# Reading a nanobody interface on a DUF7716 domain

A glutamine on a helix sits at the heart of this site, offering an amide for hydrogen bonding and a short carbon stem for packing. It belongs to our target, a DUF7716 domain-containing protein from Cystobacterineae, and the binder is a nanobody. Every structure and outcome here is a computer prediction that no experiment has tested.

Target sequence: MSAEKFESLGQVLLAVDEDRTYGFALYMRDGPPWLESTECMFLERDVYSGDLPEAAANNGLRYILSGSHVFQVVNNARLQRPDVGVSGLVEALSFYFRNDAFILF

Starting nanobody: QVQLQESGGGLVQAGGSLRLSCAASGSISSSNMAGWYRQAPGKQREFVAISWQDLTNYAGSVKGRFTISRDNAKNTVYLQMNSLEPEDTAVYYCNVPIGKSEYWGQGTQVTVSA

Predicted structure:
């Protein structure tokens, strides 16, 4: 048995790719405000049940957004600003979470 | 609350074309991102194409061959697939994120024979 590892939000946003969307989700302790350094887990989960993965439950994390949402927020930001930096990605994610809409840069 | 239904899949020879449709039961607009994803047997579901307002992006493996489009008046998203290759064989899914809810269709099978 291995423990799931915390990542920084910035690491997750920079590493999000085409293969880690549907079956994954983002888990954090709290909603915004967030920083690049905010601790999170990006975990495989049961899409149909919505059950909290064991690692998230054991660490007091809650569901924030699906991997598909995270991927689309990051790609939307990059569509608008190809050179967007990590802080811009964090801002875009926070905006989507609060507003249920994509940020306009 | 939104249901998505993909159609247009089938069996096609390599080099052929197919056009997929995704009909949404609820209203979608240009401010909603629409996407196509695919899942081959034994693989994770992967990104194919996205559309938001007038902007589009594609996975590198399909760029130049696939075109996403949408008709918001009909609540429909399309994927035109040209120059199909056997490695394009997969179940194709559409996705439209609305708020924090995740909506996916049941998928349409595309099989490309050599």
């Amino acid at each position: 048995m291995s423990a799931e590892k915390f990542e920084s939000l910035g690491q997750v946003l920079l590493a999000v790719d085409e293969d880690r969307t549907y079956g994954f989700a983002l888990y954090m302790r709290d909603g915004p405000p967030w920083l690049e350094s905010t601790e999170c887990m990006f975990l495989e989960r049961d899409v149909y049940s919505g059950d909290l993965p064991e690692a998230a439950a054991n660490n007091g994390l809650r569901y924030i957004l699906s991997g598909s949402h995270v991927f689309q927020v990051v790609n939307n930001a990059r569509l608008q600003r190809p050179d967007v930096g990590v802080s811009g990605l964090v801002e875009a994610l926070s905006f989507y979470f609060r507003n249920d809409a994509f940020i306009l840069f | 609350q939104v249901q998505l239904q993909e159609s247009g899949g089938g069996l096609v020879q390599a080099g052929g074309s197919l056009r997929l449709s995704c009909a949404a039961s609820g209203s979608i607009s240009s401010s909603n991102m629409a996407g196509w994803y695919r899942q081959a047997p034994g693989k994770q579901r992967e990104f194919v194409a996205i559309s938001w307002q007038d902007l589009t992006n594609y996975a590198g493996s399909v760029k130049g061959r696939f075109t996403i489009s949408r008709d918001n008046a009909k609540n429909t998203v399309y994927l035109q697939m040209n120059s199909l290759e056997p490695e394009d064989t997969a179940v194709y899914y559409c996705n439209v994120p609305i708020g924090k809810s995740e909506y996916w269709g049941q998928g349409t099978q595309v099989t490309v024979s050599a």

Numbering runs sequentially along each chain, without an antibody scheme. The glutamine is target Gln72, initially surrounded by binder Met33, Tyr37, Asn95 and Pro97. Of the nanobody's variable loops, CDR2 lies near target Leu79 and Phe102, and CDR3 near target His69 and Tyr96. Each round makes substitutions in the current lead, the best design so far.

## Round 1: N95T and G99W

With N95T and G99W in CDR3, would the binder hold more firmly? No, it is predicted to hold far less firmly, and the starting design stays.

Binder Asn95 hydrogen-bonds to target Gln72, and the binder's Gly99 backbone to target His69 and Tyr96. The variant cannot be placed reliably. Threonine may be too short, or tryptophan too bulky, but we cannot separate the two.

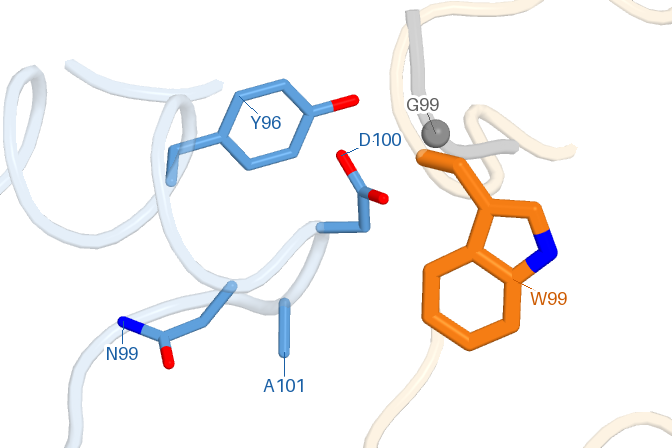
G99W near target Tyr96, Asn99, Asp100 and Ala101, with the old side chain gray, the new one orange and target residues blue. Only one of the repeated predictions is pictured each time, with dashes for its possible hydrogen bonds; only those that persist from model to model count as bonds in the text.

## Round 2: L55I

What effect should we expect from L55I in CDR2? It is expected to diminish binding, so we keep leucine.

Binder Leu55 rests against target Leu79, whereas the isoleucine variant yields no trustworthy pose. Both side chains are hydrophobic, but isoleucine branches closer to the backbone, which this loop may accommodate poorly.

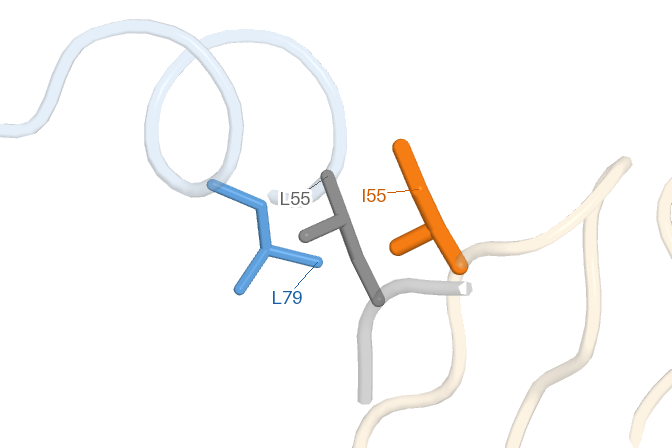
L55I beside target Leu79.

## Round 3: I50S and N95L

Does a variant with I50S in CDR2 and N95L in CDR3 grip more tightly? Seemingly not: its predicted grip is similar, and the current lead stands.

Binder Ser50 hydrogen-bonds to target Asn75, where isoleucine made a packing contact. Binder Leu95 gives up the hydrogen bond to target Gln72 and only grazes it and Ser68. The changes may cancel, or neither may matter much.

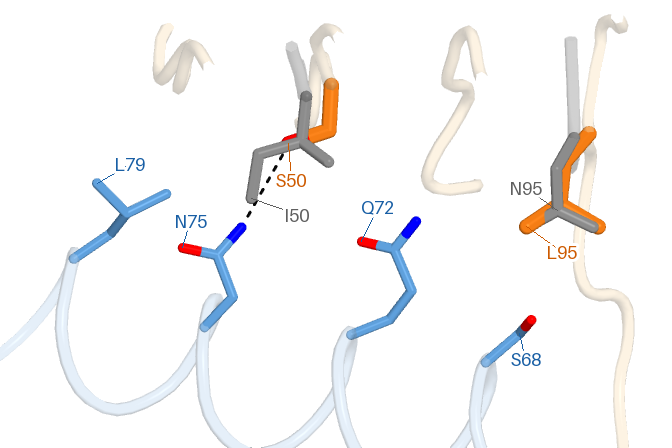
I50S and N95L among target Ser68, Gln72, Asn75 and Leu79.

## Round 4: I50F and S101I

Do I50F in CDR2 and S101I in CDR3 improve, impair or maintain binding? They likely maintain it, by prediction, and neither is kept.

Binder Phe50 extends its packing from target Asn75 to Leu79. Binder Ile101 merely brushes target His69, losing the backbone hydrogen bond that serine made there. Covering more surface at one spot need not improve the whole interface.

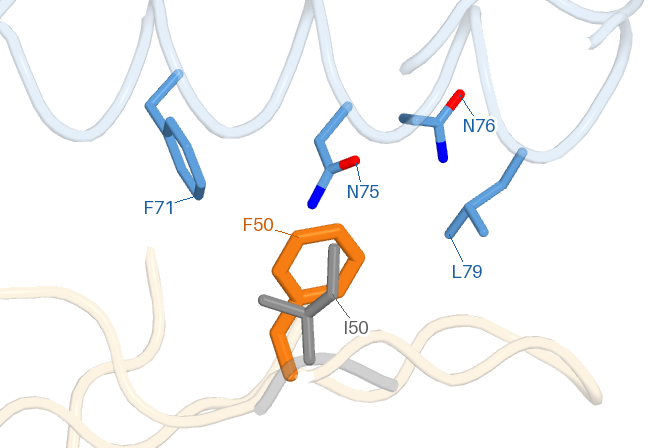
I50F with target Phe71, Asn75, Asn76 and Leu79.

## Round 5: W52Y and P97M

Given W52Y in CDR2 and P97M in CDR3, would the hold be firmer? Yes, far firmer in the prediction, and this variant becomes the current lead.

Binder Trp52 spreads across target Asn76, Gln80, Phe102 and Leu104. Tyrosine concentrates on target Phe102, lying against it and hydrogen-bonding to its backbone. Binder Pro97 touches target Gln72, while the longer, flexible methionine settles against target Ser68 and His69.

Neighbours adjust too: binder Met33 reaches target Tyr96, binder Ile50 moves from target Asn75 to Gln72, and binder Lys100 gains a backbone hydrogen bond with target Tyr63. The nanobody appears better seated, and the credit belongs to the pair.

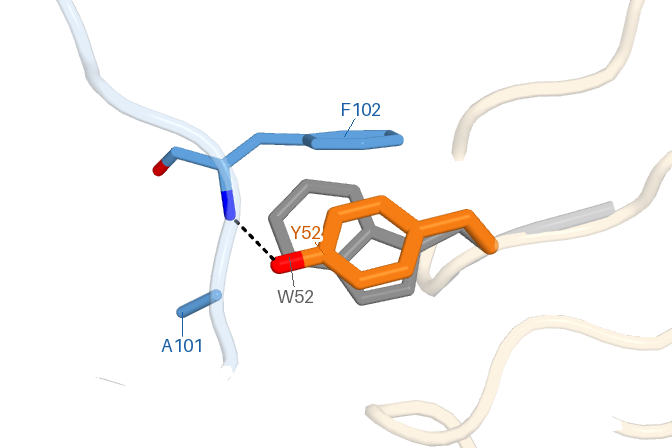
W52Y beside target Ala101 and Phe102, with the old binder laid onto the new pose.

## Round 6: E102Q

What should E102Q in CDR3 do to binding? It is expected to diminish it greatly, so glutamate stays.

In the current lead, binder Glu102 forms a salt bridge with target Arg45 and hydrogen-bonds to target Ser66. Glutamine instead bonds to target Ser68, and the pose shifts. Since the side chains are similar in shape, the negative charge is probably what matters.

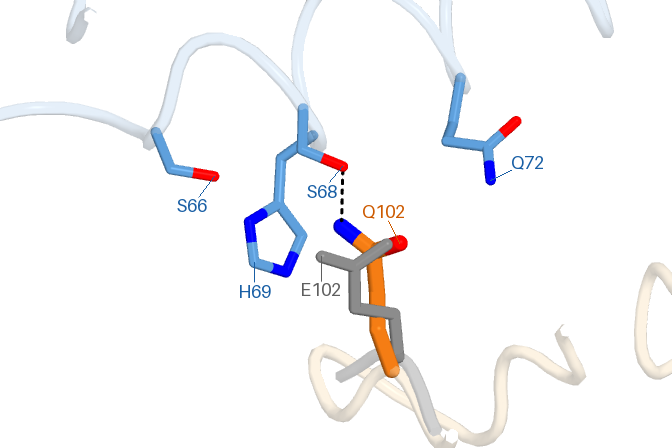
E102Q near target Ser66, Ser68, His69 and Gln72, with the old binder laid onto the new pose.

## Round 7: N57Q and E102L

Does the variant with N57Q in CDR2 and E102L in CDR3 hold more tightly? Seemingly not: its predicted grip loosens sharply, and both are dropped.

No dependable pose emerges. Binder Asn57 had lain against target Leu79, and leucine cannot reproduce binder Glu102's bonds to target Arg45 and Ser66. That fits the previous round, although the longer Gln57 may share the blame.

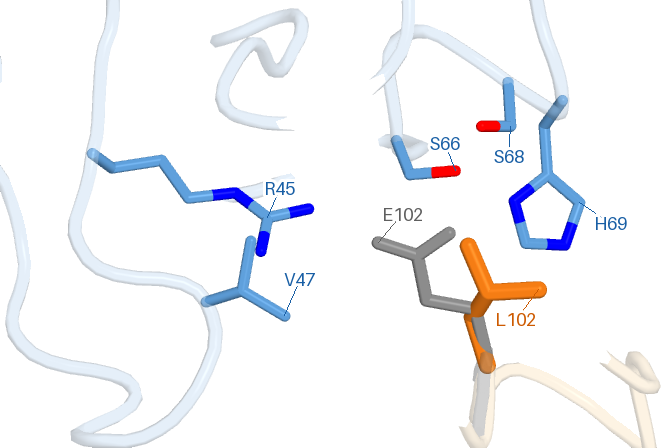
E102L near target Arg45, Val47, Ser66, Ser68 and His69, with the variant laid onto the earlier pose.

## Round 8: I50T and Y52D

How would you estimate the effect of I50T and Y52D, both in CDR2? They likely impair predicted binding, leaving the current lead in place.

Binder Thr50 keeps isoleucine's contact with target Gln72 and adds a hydrogen bond. Binder Asp52 still touches target Phe102, but exchanges tyrosine's bond to that backbone for one to target Asn76. New polar bonds may not repay the lost hydrophobic surface.

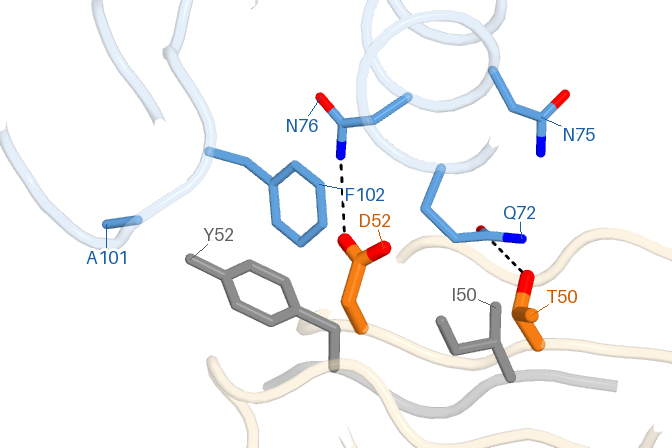
Y52D and I50T among target Gln72, Asn75, Asn76, Ala101 and Phe102.

## Round 9: Y52L and S101E

Would Y52L in CDR2 with S101E in CDR3 give a firmer hold? No, the modelled hold is weaker, and neither goes forward.

Binder Leu52 still meets target Phe102 but has no hydroxyl to offer its backbone. Binder Ser101 now only skims target His69, and glutamate does little more, brushing His69 and Tyr63. The missing hydrogen bond is a plausible cause, though it is not isolated here.

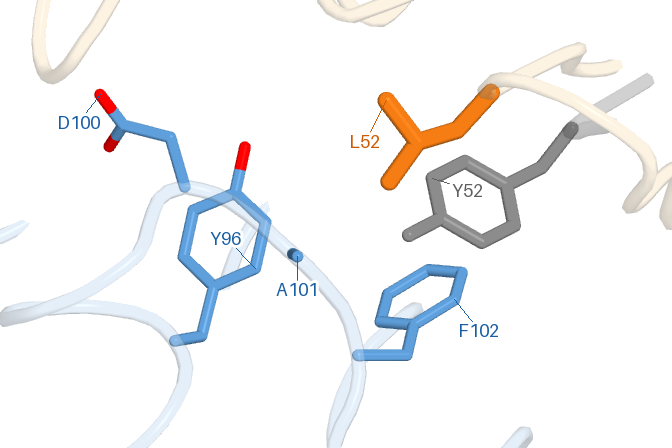
Y52L with target Tyr96, Asp100, Ala101 and Phe102.

## Round 10: G99L

In short, what do we expect of G99L in CDR3? It is expected to weaken binding, so glycine remains.

Binder Leu99 preserves glycine's backbone hydrogen bond to target His69, but loses the one to Tyr96 and presses against target Asp100. Glycine, with no side chain and unusual backbone freedom, may let this loop approach most comfortably.

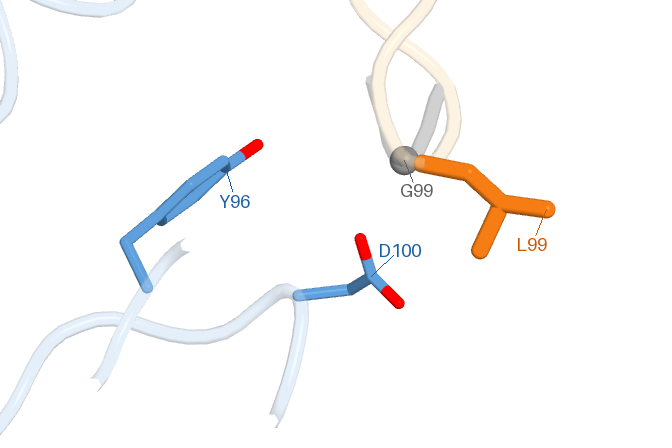
G99L beside target Tyr96 and Asp100.

## Round 11: K100D

Does K100D in CDR3 tighten the grip? Seemingly not: the computed grip is far looser, and we retain lysine.

Binder Lys100 lies along target Leu65 and Phe97, hydrogen-bonds to the Phe97 backbone and forms a salt bridge with target Asp100. With aspartate, the complex has no convincing pose. A short acid would lose that packing and probably repel the target's aspartate.

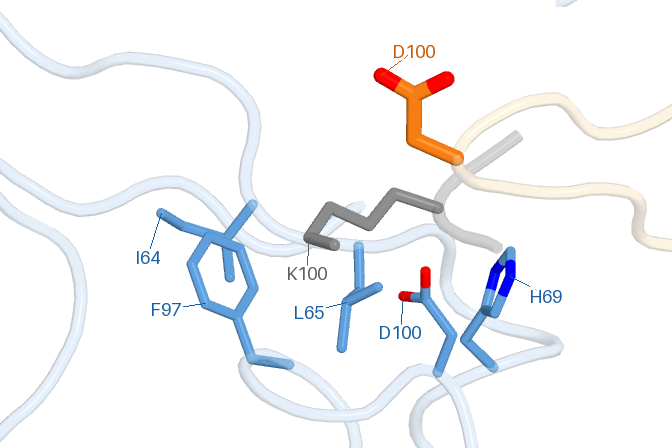
K100D near target Ile64, Leu65, His69, Phe97 and Asp100, with the variant laid onto the earlier pose.

## Round 12: I50L

Does I50L in CDR2 improve, impair or maintain binding? The prediction is that it likely improves it, and the variant becomes the current lead.

Binder Leu50 keeps isoleucine's contact with target Gln72 and also reaches Phe102, probably because its branch lies farther from the backbone. In the framework, binder Tyr37 gains contact with target Thr21, and binder Phe47 forms a backbone-to-backbone hydrogen bond with target Glu18.

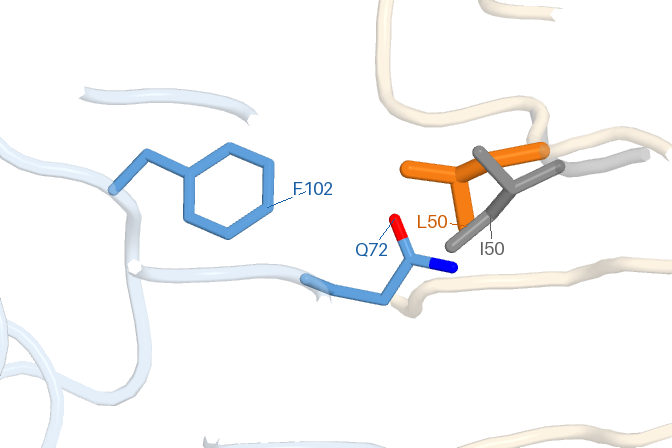
I50L with target Gln72 and Phe102.

## Round 13: Y52E

With Y52E in CDR2, would the nanobody hold more firmly? No, far less firmly according to the prediction, so tyrosine stays.

Binder Glu52 touches target Phe102 but loses the hydrogen bond to its backbone, and binder Tyr37 loses its bond to target Gln72. This lone substitution supports the inference that position 52 benefits from tyrosine's ring and hydroxyl together.

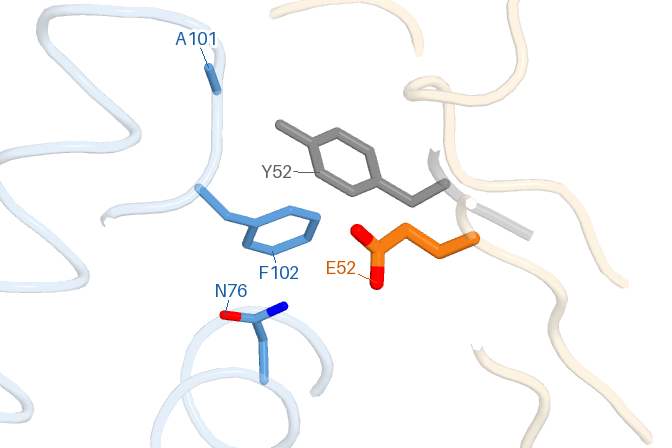
Y52E near target Asn76, Ala101 and Phe102.

## Round 14: N57D

What is the expected effect of N57D in CDR2? It is predicted to diminish binding, and asparagine is kept.

Binder Asp57 retains the contact with target Leu79 and even adds a hydrogen bond to target Asn75, so local contacts do not explain the result. Farther away, the framework loses contacts with target Glu18, Asp19 and Thr21, which may outweigh that gain.

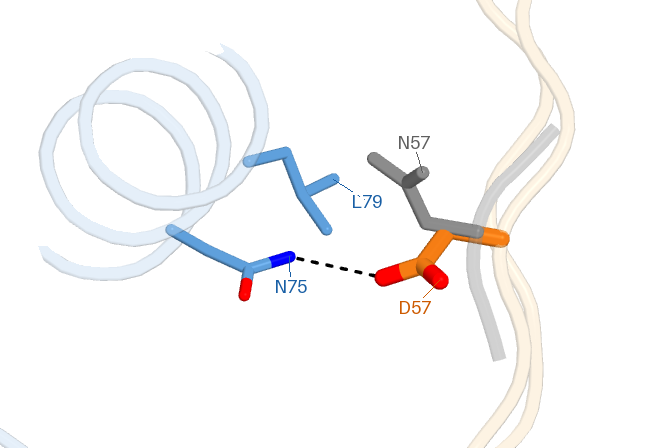
N57D beside target Asn75 and Leu79.

## Round 15: S101F

Does the S101F variant, altered in CDR3, hold on more tightly? Seemingly not: its modelled grip loosens, and the current lead is unchanged.

Where binder Ser101 hardly meets target His69, phenylalanine leans against target Tyr63. The same framework contacts with target Glu18, Asp19 and Thr21 disappear, so accommodating the ring may cost more than its packing returns.

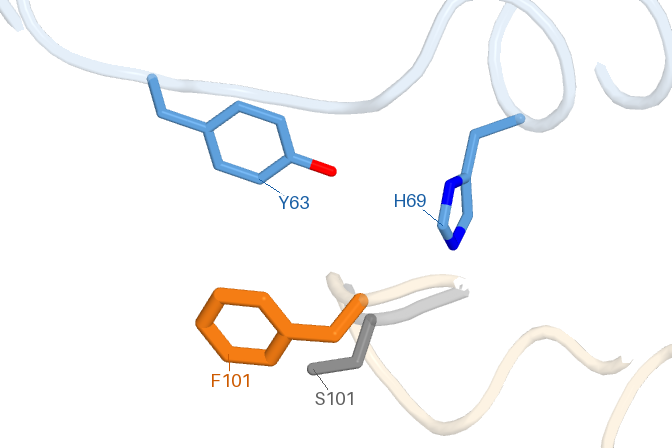
S101F with target Tyr63 and His69.

## Round 16: Y52W and M97P

What is your estimate for Y52W in CDR2 with M97P in CDR3? They likely impair predicted binding severely, and both are rejected.

These restore the starting residues. Binder Trp52 spreads out again without bonding to the target's Phe102 backbone, and binder Pro97 leaves target Ser68 and His69 for Gln72. Binder Leu50 also loses target Phe102, suggesting that its fit depends on the pair from round 5.

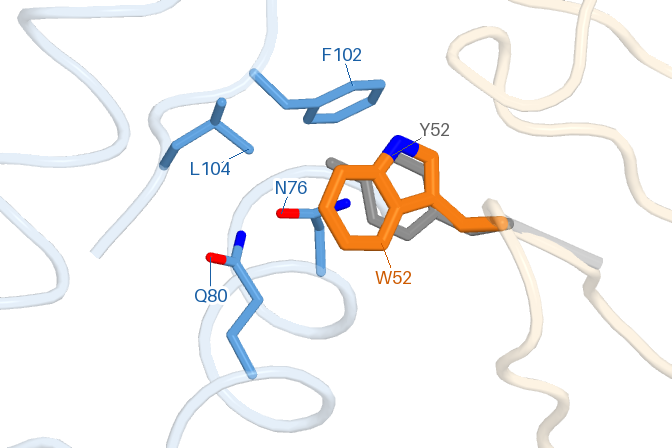
Y52W among target Asn76, Gln80, Phe102 and Leu104, with the old binder laid onto the new pose.

## Round 17: L50V and G99A

Would L50V in CDR2 with G99A in CDR3 make the hold firmer? No, it is predicted to be far weaker, and the current lead stands.

The shorter binder Val50 touches target Gln72 but no longer Phe102. Binder Ala99 keeps the backbone bonds to target His69 and Tyr96 while, like leucine, contacting target Asp100. Lost reach and a crowded loop are both plausible, and we cannot apportion the loss.

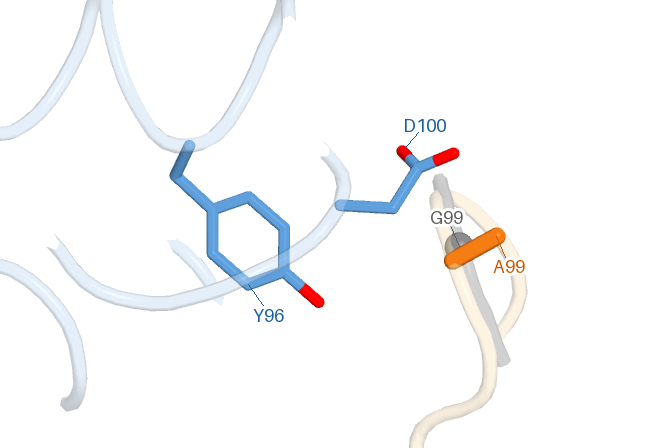
G99A beside target Tyr96 and Asp100.

## What does this target want?

The best design carries I50L, W52Y and P97M. Its predicted binding is far better than the start's, with a confidently modelled interface.

Final nanobody: QVQLQESGGGLVQAGGSLRLSCAASGSISSSNMAGWYRQAPGKQREFVALSYQDLTNYAGSVKGRFTISRDNAKNTVYLQMNSLEPEDTAVYYCNVMIGKSEYWGQGTQVTVSA

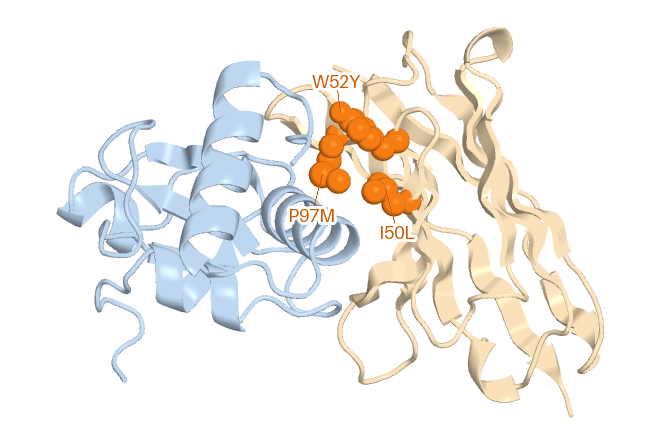
The whole final complex, with the target pale blue, the binder pale orange and side chains that differ from the start as orange spheres.

Around target Phe102, the predictions favor a leucine at binder position 50 that also covers target Gln72, and a tyrosine at 52 that can both pack and bond to the backbone. Binder Met33, Tyr37 and Phe47 complete the setting around Gln72, though they are untested by substitution.

In CDR3, they favor methionine at 97 against target Ser68 and His69, an advantage seen only together with Tyr52, and glycine at 99 for a close backbone approach. They also favor complementary charges: binder Lys100 facing target Asp100, and binder Glu102 facing target Arg45.

The predictions argue against reversing or removing those charges, adding a side chain at binder position 99, placing phenylalanine at 101, or introducing acids at 52 or 57. Above all, they discourage accepting a new local contact at the expense of established ones elsewhere on the interface.